# Editing a minibinder against the thiamine biosynthesis protein ApbE

The binder covered a patch of strands and loops near the C-terminus of bacterial ApbE, where an exposed strand edge lay beside hydrophobic side chains and several charged ones. The starting design was a helical minibinder of 72 residues. All structures and binding changes here came from a computational model judging predicted interfaces, and none was measured.

Target sequence: MYEKRFYREYMKPNDFINFTVIEQESDLHISAKCNLDKEAKQYLLKYREEIKDYASLHKDFYTSLIPLESSKNATELIKHMIQASSFAKVGPMATVAGAISQYVGLSLLQYTDEIIIENGGDIFIKTTHKKKILVYAGNSPFSNKIALSISPEDTPLGICTSAGKVGHSLSFGRADAIVVLSKDTLLADGVATAIGNMIVTSEDIHKGIAYGKSIEGIEGLLIIIDDKMGTWGNITFVQP

Starting binder: MTKKEKIVDLTLRILNLIGIYIEEEEIEKHSEEKLEDMLKGSLYLFKSLLKSDQEKEDLDAFKKEYEEIKKE

Modelled complex:
């Protein structure tokens, strides 16, 4: 079970409301101009069923830790998960939290022009105003000390997190926080997972940055372990 | 040095002192508005992590340097 780490209420409302939609392991925290809980639940169920249906026909989809080939029966969501995980060199399910955030978020943009969806630390954001995203890094001195400034012209944007020390995931890394920015939230999620498996000591920060930087579509990286941080790309630190 | 170059240099020095590693190129490429935001964020973060009287003096020196840069 993944613990919630970026769910701080730093999204100061400009007529925004917050609501939660839950289906089994998916726990979506949504900020929007109106209550879309019924629409969000409908799309969450739709995309979860697409994943379940595909996995019922492809035994290794849920379990693979490595890239898979798509089949001609794959939906657009499934093809995207397979492609993003292939670029990140991880299994398709490493992209699932980002996939749900992005696809539900894109679907809800039919009803509103701004949305923030957080699923287990994986954020899809579309906004017309600057927003701050708090960085939570467990017991690191950096935890809750900084926010990322997100400009509206850079959205829609995926902001995905991973950590080795925090949560109940099967990660083998030791990082306190890994944050990856991409216009493709599925790619950001897969890359955050991949980097998470690489970072054991602060000396591994350079390897994680080099890895994420090498992947086309990654726009920003932040890696925290203990009292050290590495960063690359479109990362702007501001006061929380 | 230009104003932008001074902002980049000051930001990098502050970040390195608090254990944040970034290539200078990754700071330089931003607009002046983003560079000033990054510098202000780095000053805030340095202040929030202070442990000693020496670091308090360092913060005051960094703030004075930024005020001088703004006059340009």
């Amino acid at each position: 079970m993944y613990e919630k780490r970026f769910y701080r209420e730093y999204m100061k409302p400009n007529d925004f409301i917050n609501f939660t939609v839950i289906e089994q392991e998916s726990d979506l925290h949504i900020s929007a101009k109106c209550n879309l809980d019924k629409e969000a639940k409908q799309y969450l169920l739709k995309y979860r069923e697409e994943i379940k249906d595909y996995a019922s026909l492809h035994k290794d989809f849920y379990t693979s830790l490595i890239p898979l080939e798509s089949s001609k029966n794959a939906t657009e969501l499934i093809k995207h998960m397979i492609q993003a995980s292939s670029f990140a060199k991880v299994g398709p399910m490493a992209t699932v939290a980002g996939a749900i955030s992005q696809y539900v978020g894109l679907s809800l943009l039919q009803y509103t022009d701004e949305i923030i969806i957080e699923n287990g630390g994986d954020i899809f954001i579309k906004t017309t105003h600057k927003k701050k995203i708090l960085v939570y890094a467990g017991n690191s001195p950096f935890s809750n000390k900084i926010a990322l400034s997100i400009s509206p012209e850079d959205t829609p944007l995926g902001i995905c997190t991973s950590a080795g020390k925090v949560g109940h995931s099967l990660s083998f890394g030791r990082a306190d926080a890994i944050v990856v920015l991409s216009k493709d939230t599925l790619l950001a999620d897969g890359v955050a997972t991949a980097i998470g498996n690489m970072i054991v000591t602060s000396e591994d920060i350079h390897k994680g940055i080099a890895y994420g930087k090498s992947i086309e579509g990654i726009e920003g990286l932040l890696i925290i372990i203990d009292d050290k941080m590495g960063t690359w790309g479109n990362i702007t630190f501001v006061q929380p | 040095m230009t104003k932008k170059e001074k902002i980049v240099d000051l930001t990098l020095r502050i970040l390195n002192l608090i254990g944040i590693y970034i290539e200078e190129e990754e700071i330089e490429k931003h607009s002046e508005e983003k560079l000033e935001d990054m510098l202000k964020g780095s000053l805030y973060l340095f202040k929030s992590l202070l442990k000693s009287d020496q670091e308090k003096e360092d913060l005051d020196a960094f703030k004075k340097e930024y005020e001088e840069i703004k006059k340009e």

At the start, G19 and Y21 in a binder loop paired with the target strand at M229 and T231 through backbone hydrogen bonds. E26 in binder helix 2 met target W232, while helix 3 ran past target T236 and Q239 to reach F142 and I146.

## Trial 1: M38N

The M38N variant, built from the starting design, was predicted to be neither stronger nor weaker. In helix 3, M38 had rested against target T236. Asparagine kept that contact and hydrogen-bonded to the backbone of target I235 and F237, while binder H30 and D37 gained contacts with target I235 and V238, respectively. The new bonds may only have repaid the cost of burying an amide. The starting design remained the current lead.

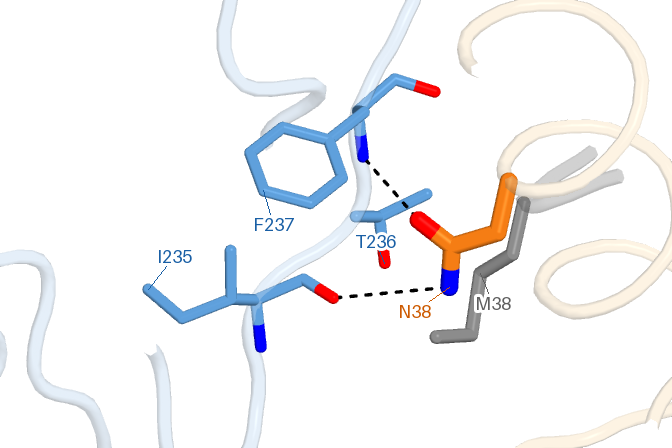
M38N, with the old side chain in gray, the new one in orange, and target I235, T236 and F237 in blue. Each close-up shows one of several predicted models, with close polar atoms joined by dashes; the text counts only contacts that most of the models share.

## Trial 2: K29R and Y44H

The K29R/Y44H form was expected to grip the target about as tightly as the current lead. Position 29 in helix 2 lost its contact with target G233. In helix 3, the smaller histidine kept target Q239 but no longer reached P240. Gains by binder H30 and M38, at target I235 and F237, may have compensated. Neither edit was kept.

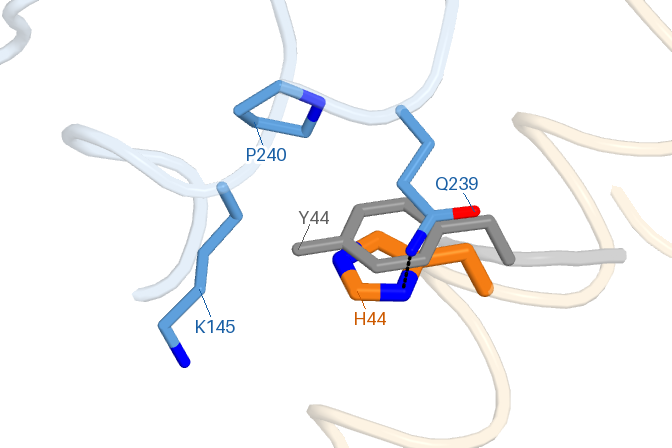
Y44H beside target K145, Q239 and P240.

## Trial 3: K29D and L49E

The computed verdict on K29D with L49E was greatly reduced binding, and both were discarded. K29 had touched target G233, and L49 in helix 3 had covered target P141 and F142. The variant could not be placed reliably, so its contacts were unknown. A carboxylate would plausibly suit that nonpolar patch poorly, but the two edits were not separated.

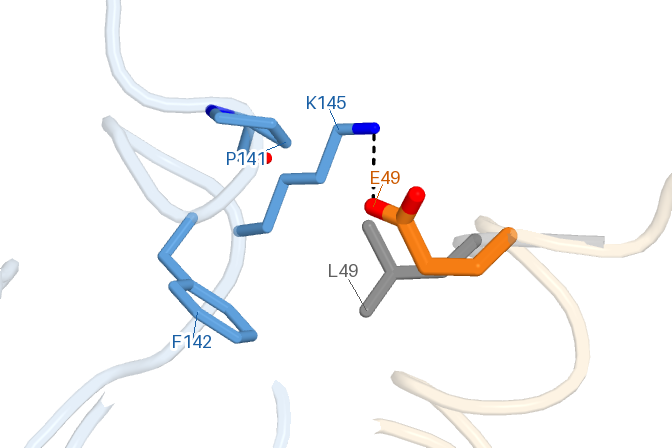
L49E near target P141, F142 and K145.

## Trial 4: Y21R and L45A

Taken together, Y21R and L45A were predicted to bind far less tightly than the current lead. Y21 had paired with the target strand, and L45 in helix 3 had lain against target F142 and I146. No dependable binding geometry emerged. Alanine probably left a hydrophobic gap, though losing the tyrosine could also have mattered. The pair was dropped.

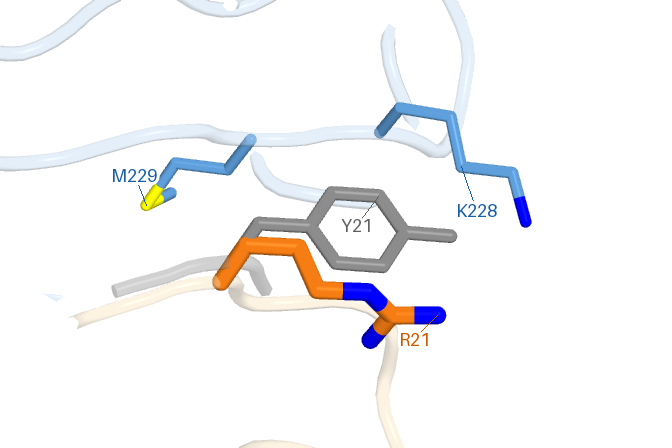
Y21R beside target K228 and M229.

## Trial 5: I20L and Y21G

Built from the current lead, the I20L/Y21G variant was the weaker binder in the model and was set aside. In the loop, I20 had nestled against target F142 and M229, next to the backbone bonds of Y21. The new arrangement was uncertain. Glycine may have loosened the strand pairing, or leucine may have fitted less well.

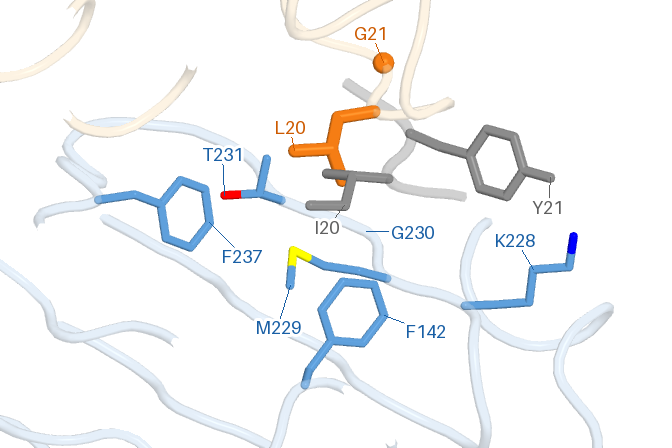
I20L and Y21G with target F142, K228, M229, G230, T231 and F237.

## Trial 6: D60K

The D60K form was modelled as holding the target about as tightly as the current lead and was not kept. Neither residue at this helix 4 position made a lasting target contact, which probably explained the tolerance of a charge reversal. The salt bridge from binder D37 to target K130 disappeared without evident cost.

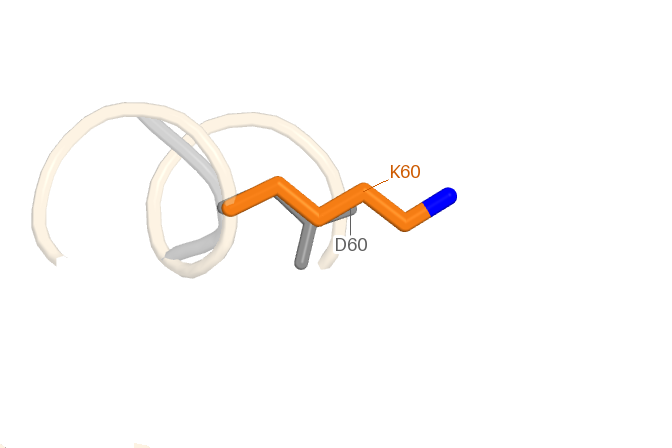
D60K, with no target residue close enough to be drawn.

## Trial 7: K29R

The predicted verdict on K29R alone was essentially unchanged binding, so the current lead stood. Arginine again gave up the contact with target G233, and binder I22 lost its packing against target T231. Neither contact appeared to contribute much.

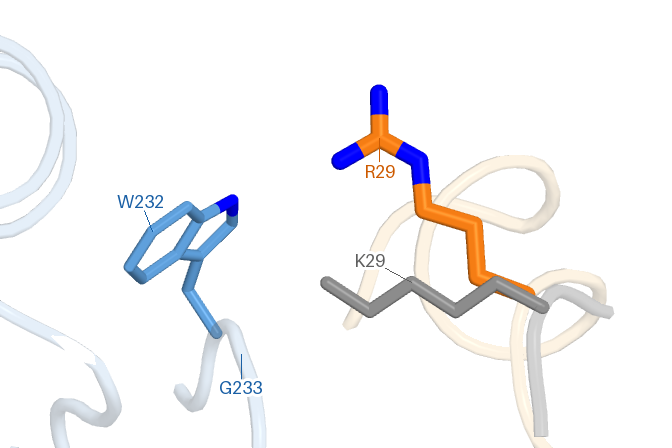
K29R near target W232 and G233.

## Trial 8: Y21L

Taken alone, Y21L was expected to bind less tightly than the current lead and was rejected. Leucine made the same backbone hydrogen bonds to target M229 and T231 as tyrosine, so the contacts did not explain the loss.

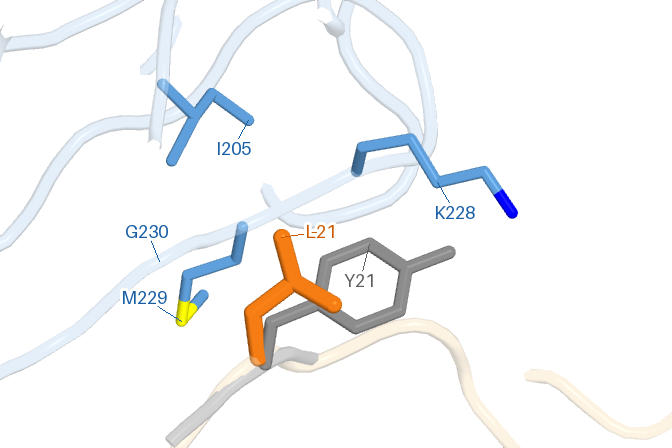
Y21L among target I205, K228, M229 and G230.

## Trial 9: L45M and L49R

The L45M/L49R variant came out neither stronger nor weaker in the prediction. At position 45, methionine kept target I146 and traded F142 for F237. R49 only grazed target P141, F142 and D227, where leucine had sat firmly on the first two. Binder H30 and M38 gained the same contacts as in trial 2, perhaps offsetting this. Neither edit was carried forward.

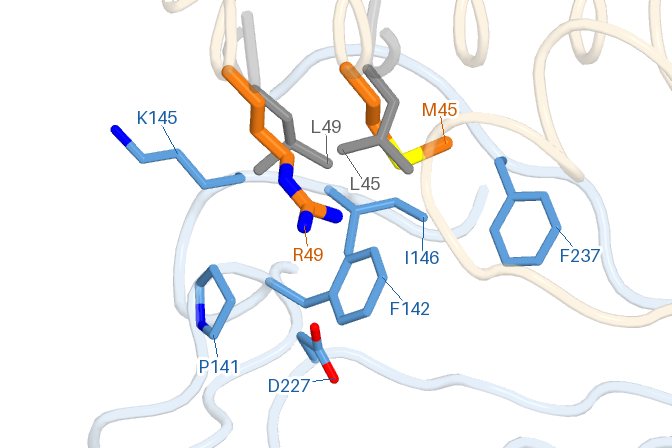
L45M and L49R with target P141, F142, K145, I146, D227 and F237.

## Trial 10: I18E and E26L

The I18E/E26L form had a weaker predicted grip and was dropped. Position 18 in helix 1 only brushed target F142 and D227, before and after. E26 had lain against target W232 and hydrogen-bonded to it and to the G233 backbone, whereas leucine kept just a faint touch on G233. Losing those bonds was a plausible cause, although E18 also brought a negative charge near target D227.

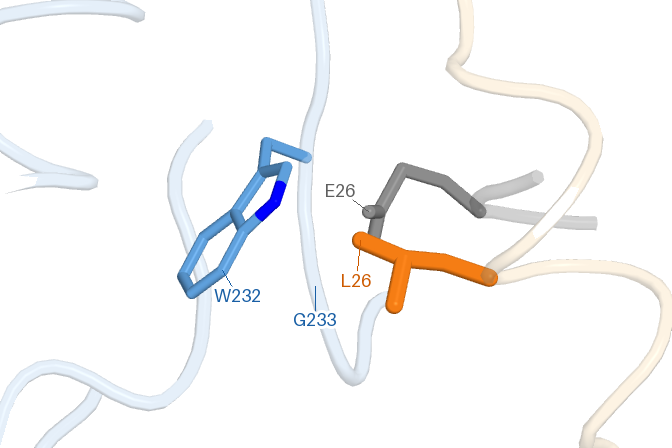
E26L beside target W232 and G233.

## Trial 11: I18V and I22M

For I18V with I22M, the computed verdict was about the same binding. V18 stayed at the fringe of target F142 and D227, while loop position 22 shifted from target T231 to F237. One contact seemed simply to replace another, and the current lead was retained.

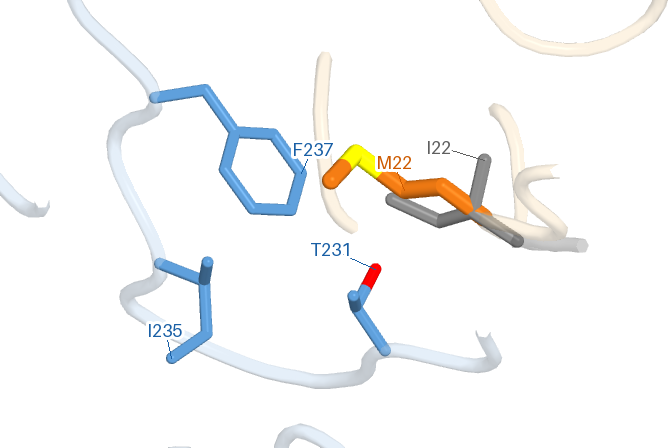
I22M near target T231, I235 and F237.

## Trial 12: K34Q

On its own, K34Q was predicted to bind far more tightly, and the variant became the current lead. In helix 3, K34 had formed a salt bridge with target D154; glutamine settled against T236 instead. Binder L15 and M38 gained packing against target F237, and H30 bonded to the target I235 backbone, while I22 eased away from target T231.

Releasing the salt bridge may have let the binder seat better along this target loop. The H30 and M38 contacts had also appeared in neutral trials, so they could hardly explain the gain by themselves.

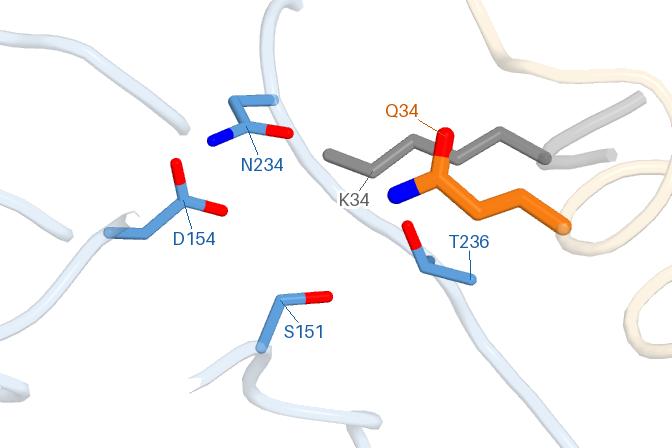
K34Q with target S151, D154, N234 and T236.

## Trial 13: L15R and I22L

Built on K34Q, the L15R/I22L variant was by far the weaker binder in the model and was discarded. R15 in helix 1 still lay against target F237, and L22 made firmer contact with T231. Binder E23 gained a salt bridge to target K213, but E33 lost one to K130, and E26 and H30 lost their bonds to the target backbone. A long, charged residue beside F237 may have displaced the binder, though I22L could not be excluded.

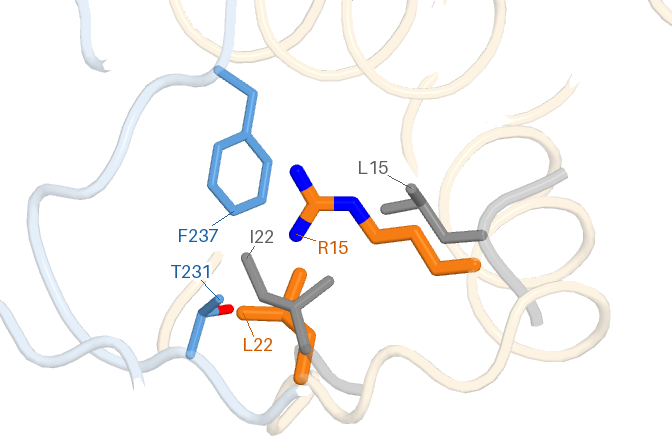
L15R and I22L beside target T231 and F237.

## Trial 14: I20V and G41A

The I20V/G41A form was computed to grip more tightly, and both edits joined K34Q in the current lead. V20 preserved the contacts with target F142 and M229. In helix 3, G41 had scarcely reached target V238 and Q239, whereas alanine fitted against both and against F237. Its methyl group may have filled a gap and steadied the helix, but neither edit was tested alone.

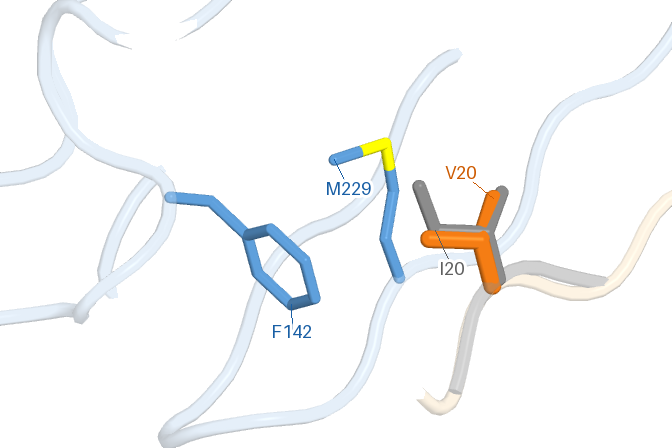
I20V beside target F142 and M229.

## Trial 15: Y21V and E26Y

The model's verdict on Y21V with E26Y was reduced binding, and neither was kept. V21 preserved the strand pairing but lost the contact with target K228 that Y21 made in the current lead. Y26 leaned on target W232 and G233 without glutamate's hydrogen bonds, and binder E23 also came against W232. Either loss could have been responsible.

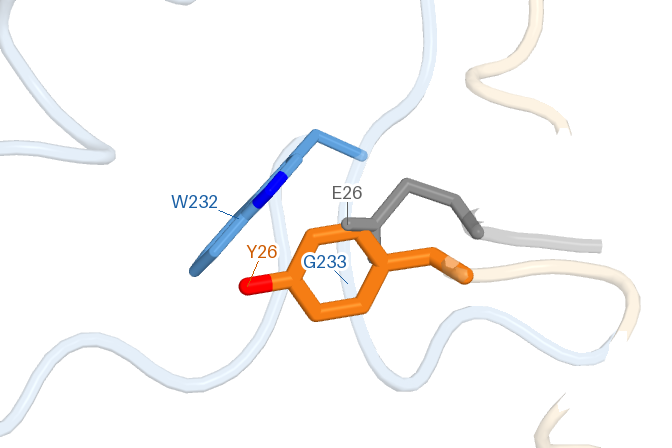
E26Y beside target W232 and G233.

## Trial 16: M38V

Taken alone, M38V was expected to bind less tightly than the current lead, so methionine stayed. M38 had spanned target T236 and F237, which valine hardly reached, and binder L15 and Q34 lost their packing on the same pair. The short, branched side chain probably lacked both methionine's reach and the compensating hydrogen bonds that asparagine had made in the starting design.

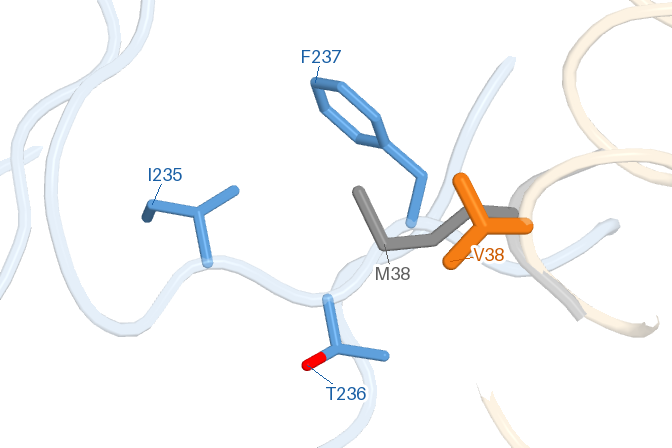
M38V near target I235, T236 and F237.

## Trial 17: Q34R and Y44H

The Q34R/Y44H variant was predicted to be weaker than the current lead and was not adopted. R34 kept target T236, adding hydrogen bonds to S151 and N234 and salt bridges to E153 and D154. However, binder H30 lost its hold on target T236, and H44 kept target Q239 while losing K145 and P240. Y44H had been tolerated in trial 2, which cast suspicion on arginine, but that was a different background.

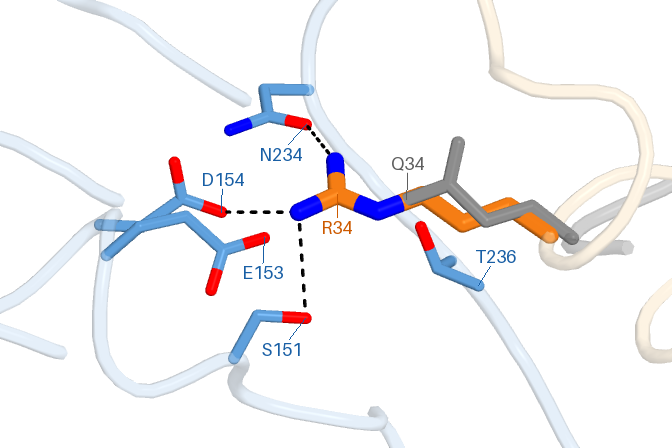
Q34R with target S151, E153, D154, N234 and T236.

## The final design

The best design carried I20V, K34Q and G41A. It was predicted to bind far better than the start, with a confidently modelled interface.

Final binder: MTKKEKIVDLTLRILNLIGVYIEEEEIEKHSEEQLEDMLKASLYLFKSLLKSDQEKEDLDAFKKEYEEIKKE

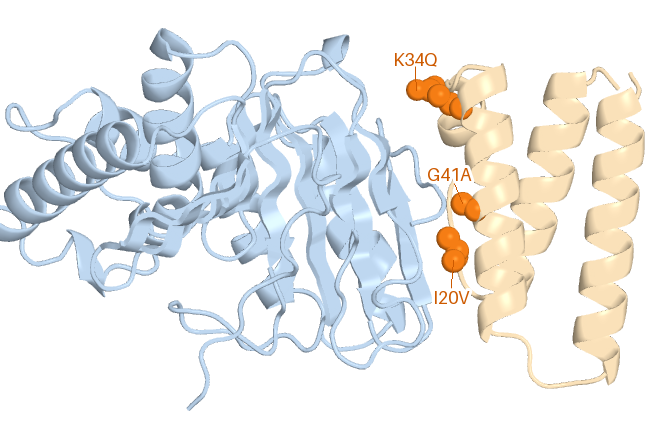
The final complex, with the target in pale blue, the binder in pale orange and the side chains that differ from the start as orange spheres.

## What this target wants from a binder

The predictions favored a binder loop paired with the target strand at M229 and T231, with a branched hydrophobic residue at position 20 and tyrosine at 21. They also favored a hydrogen-bonding glutamate at binder position 26, facing target W232 and G233. Every variant replacing Y21 or E26 fared worse, although E26 was never changed alone.

Along target I235 to Q239, the model preferred close packing from binder L15, M38 and a small A41, with hydrogen bonds from H30 and a neutral glutamine at 34. Binder L45 and L49 covered the hydrophobic patch around target F142, where methionine and arginine together were also tolerated.

The predictions argued against valine at binder position 38 and against a positive residue at 34, despite its salt bridges. With less certainty, because the edits came in pairs, they also disfavored arginine at 15, alanine at 45 and glutamate at 49.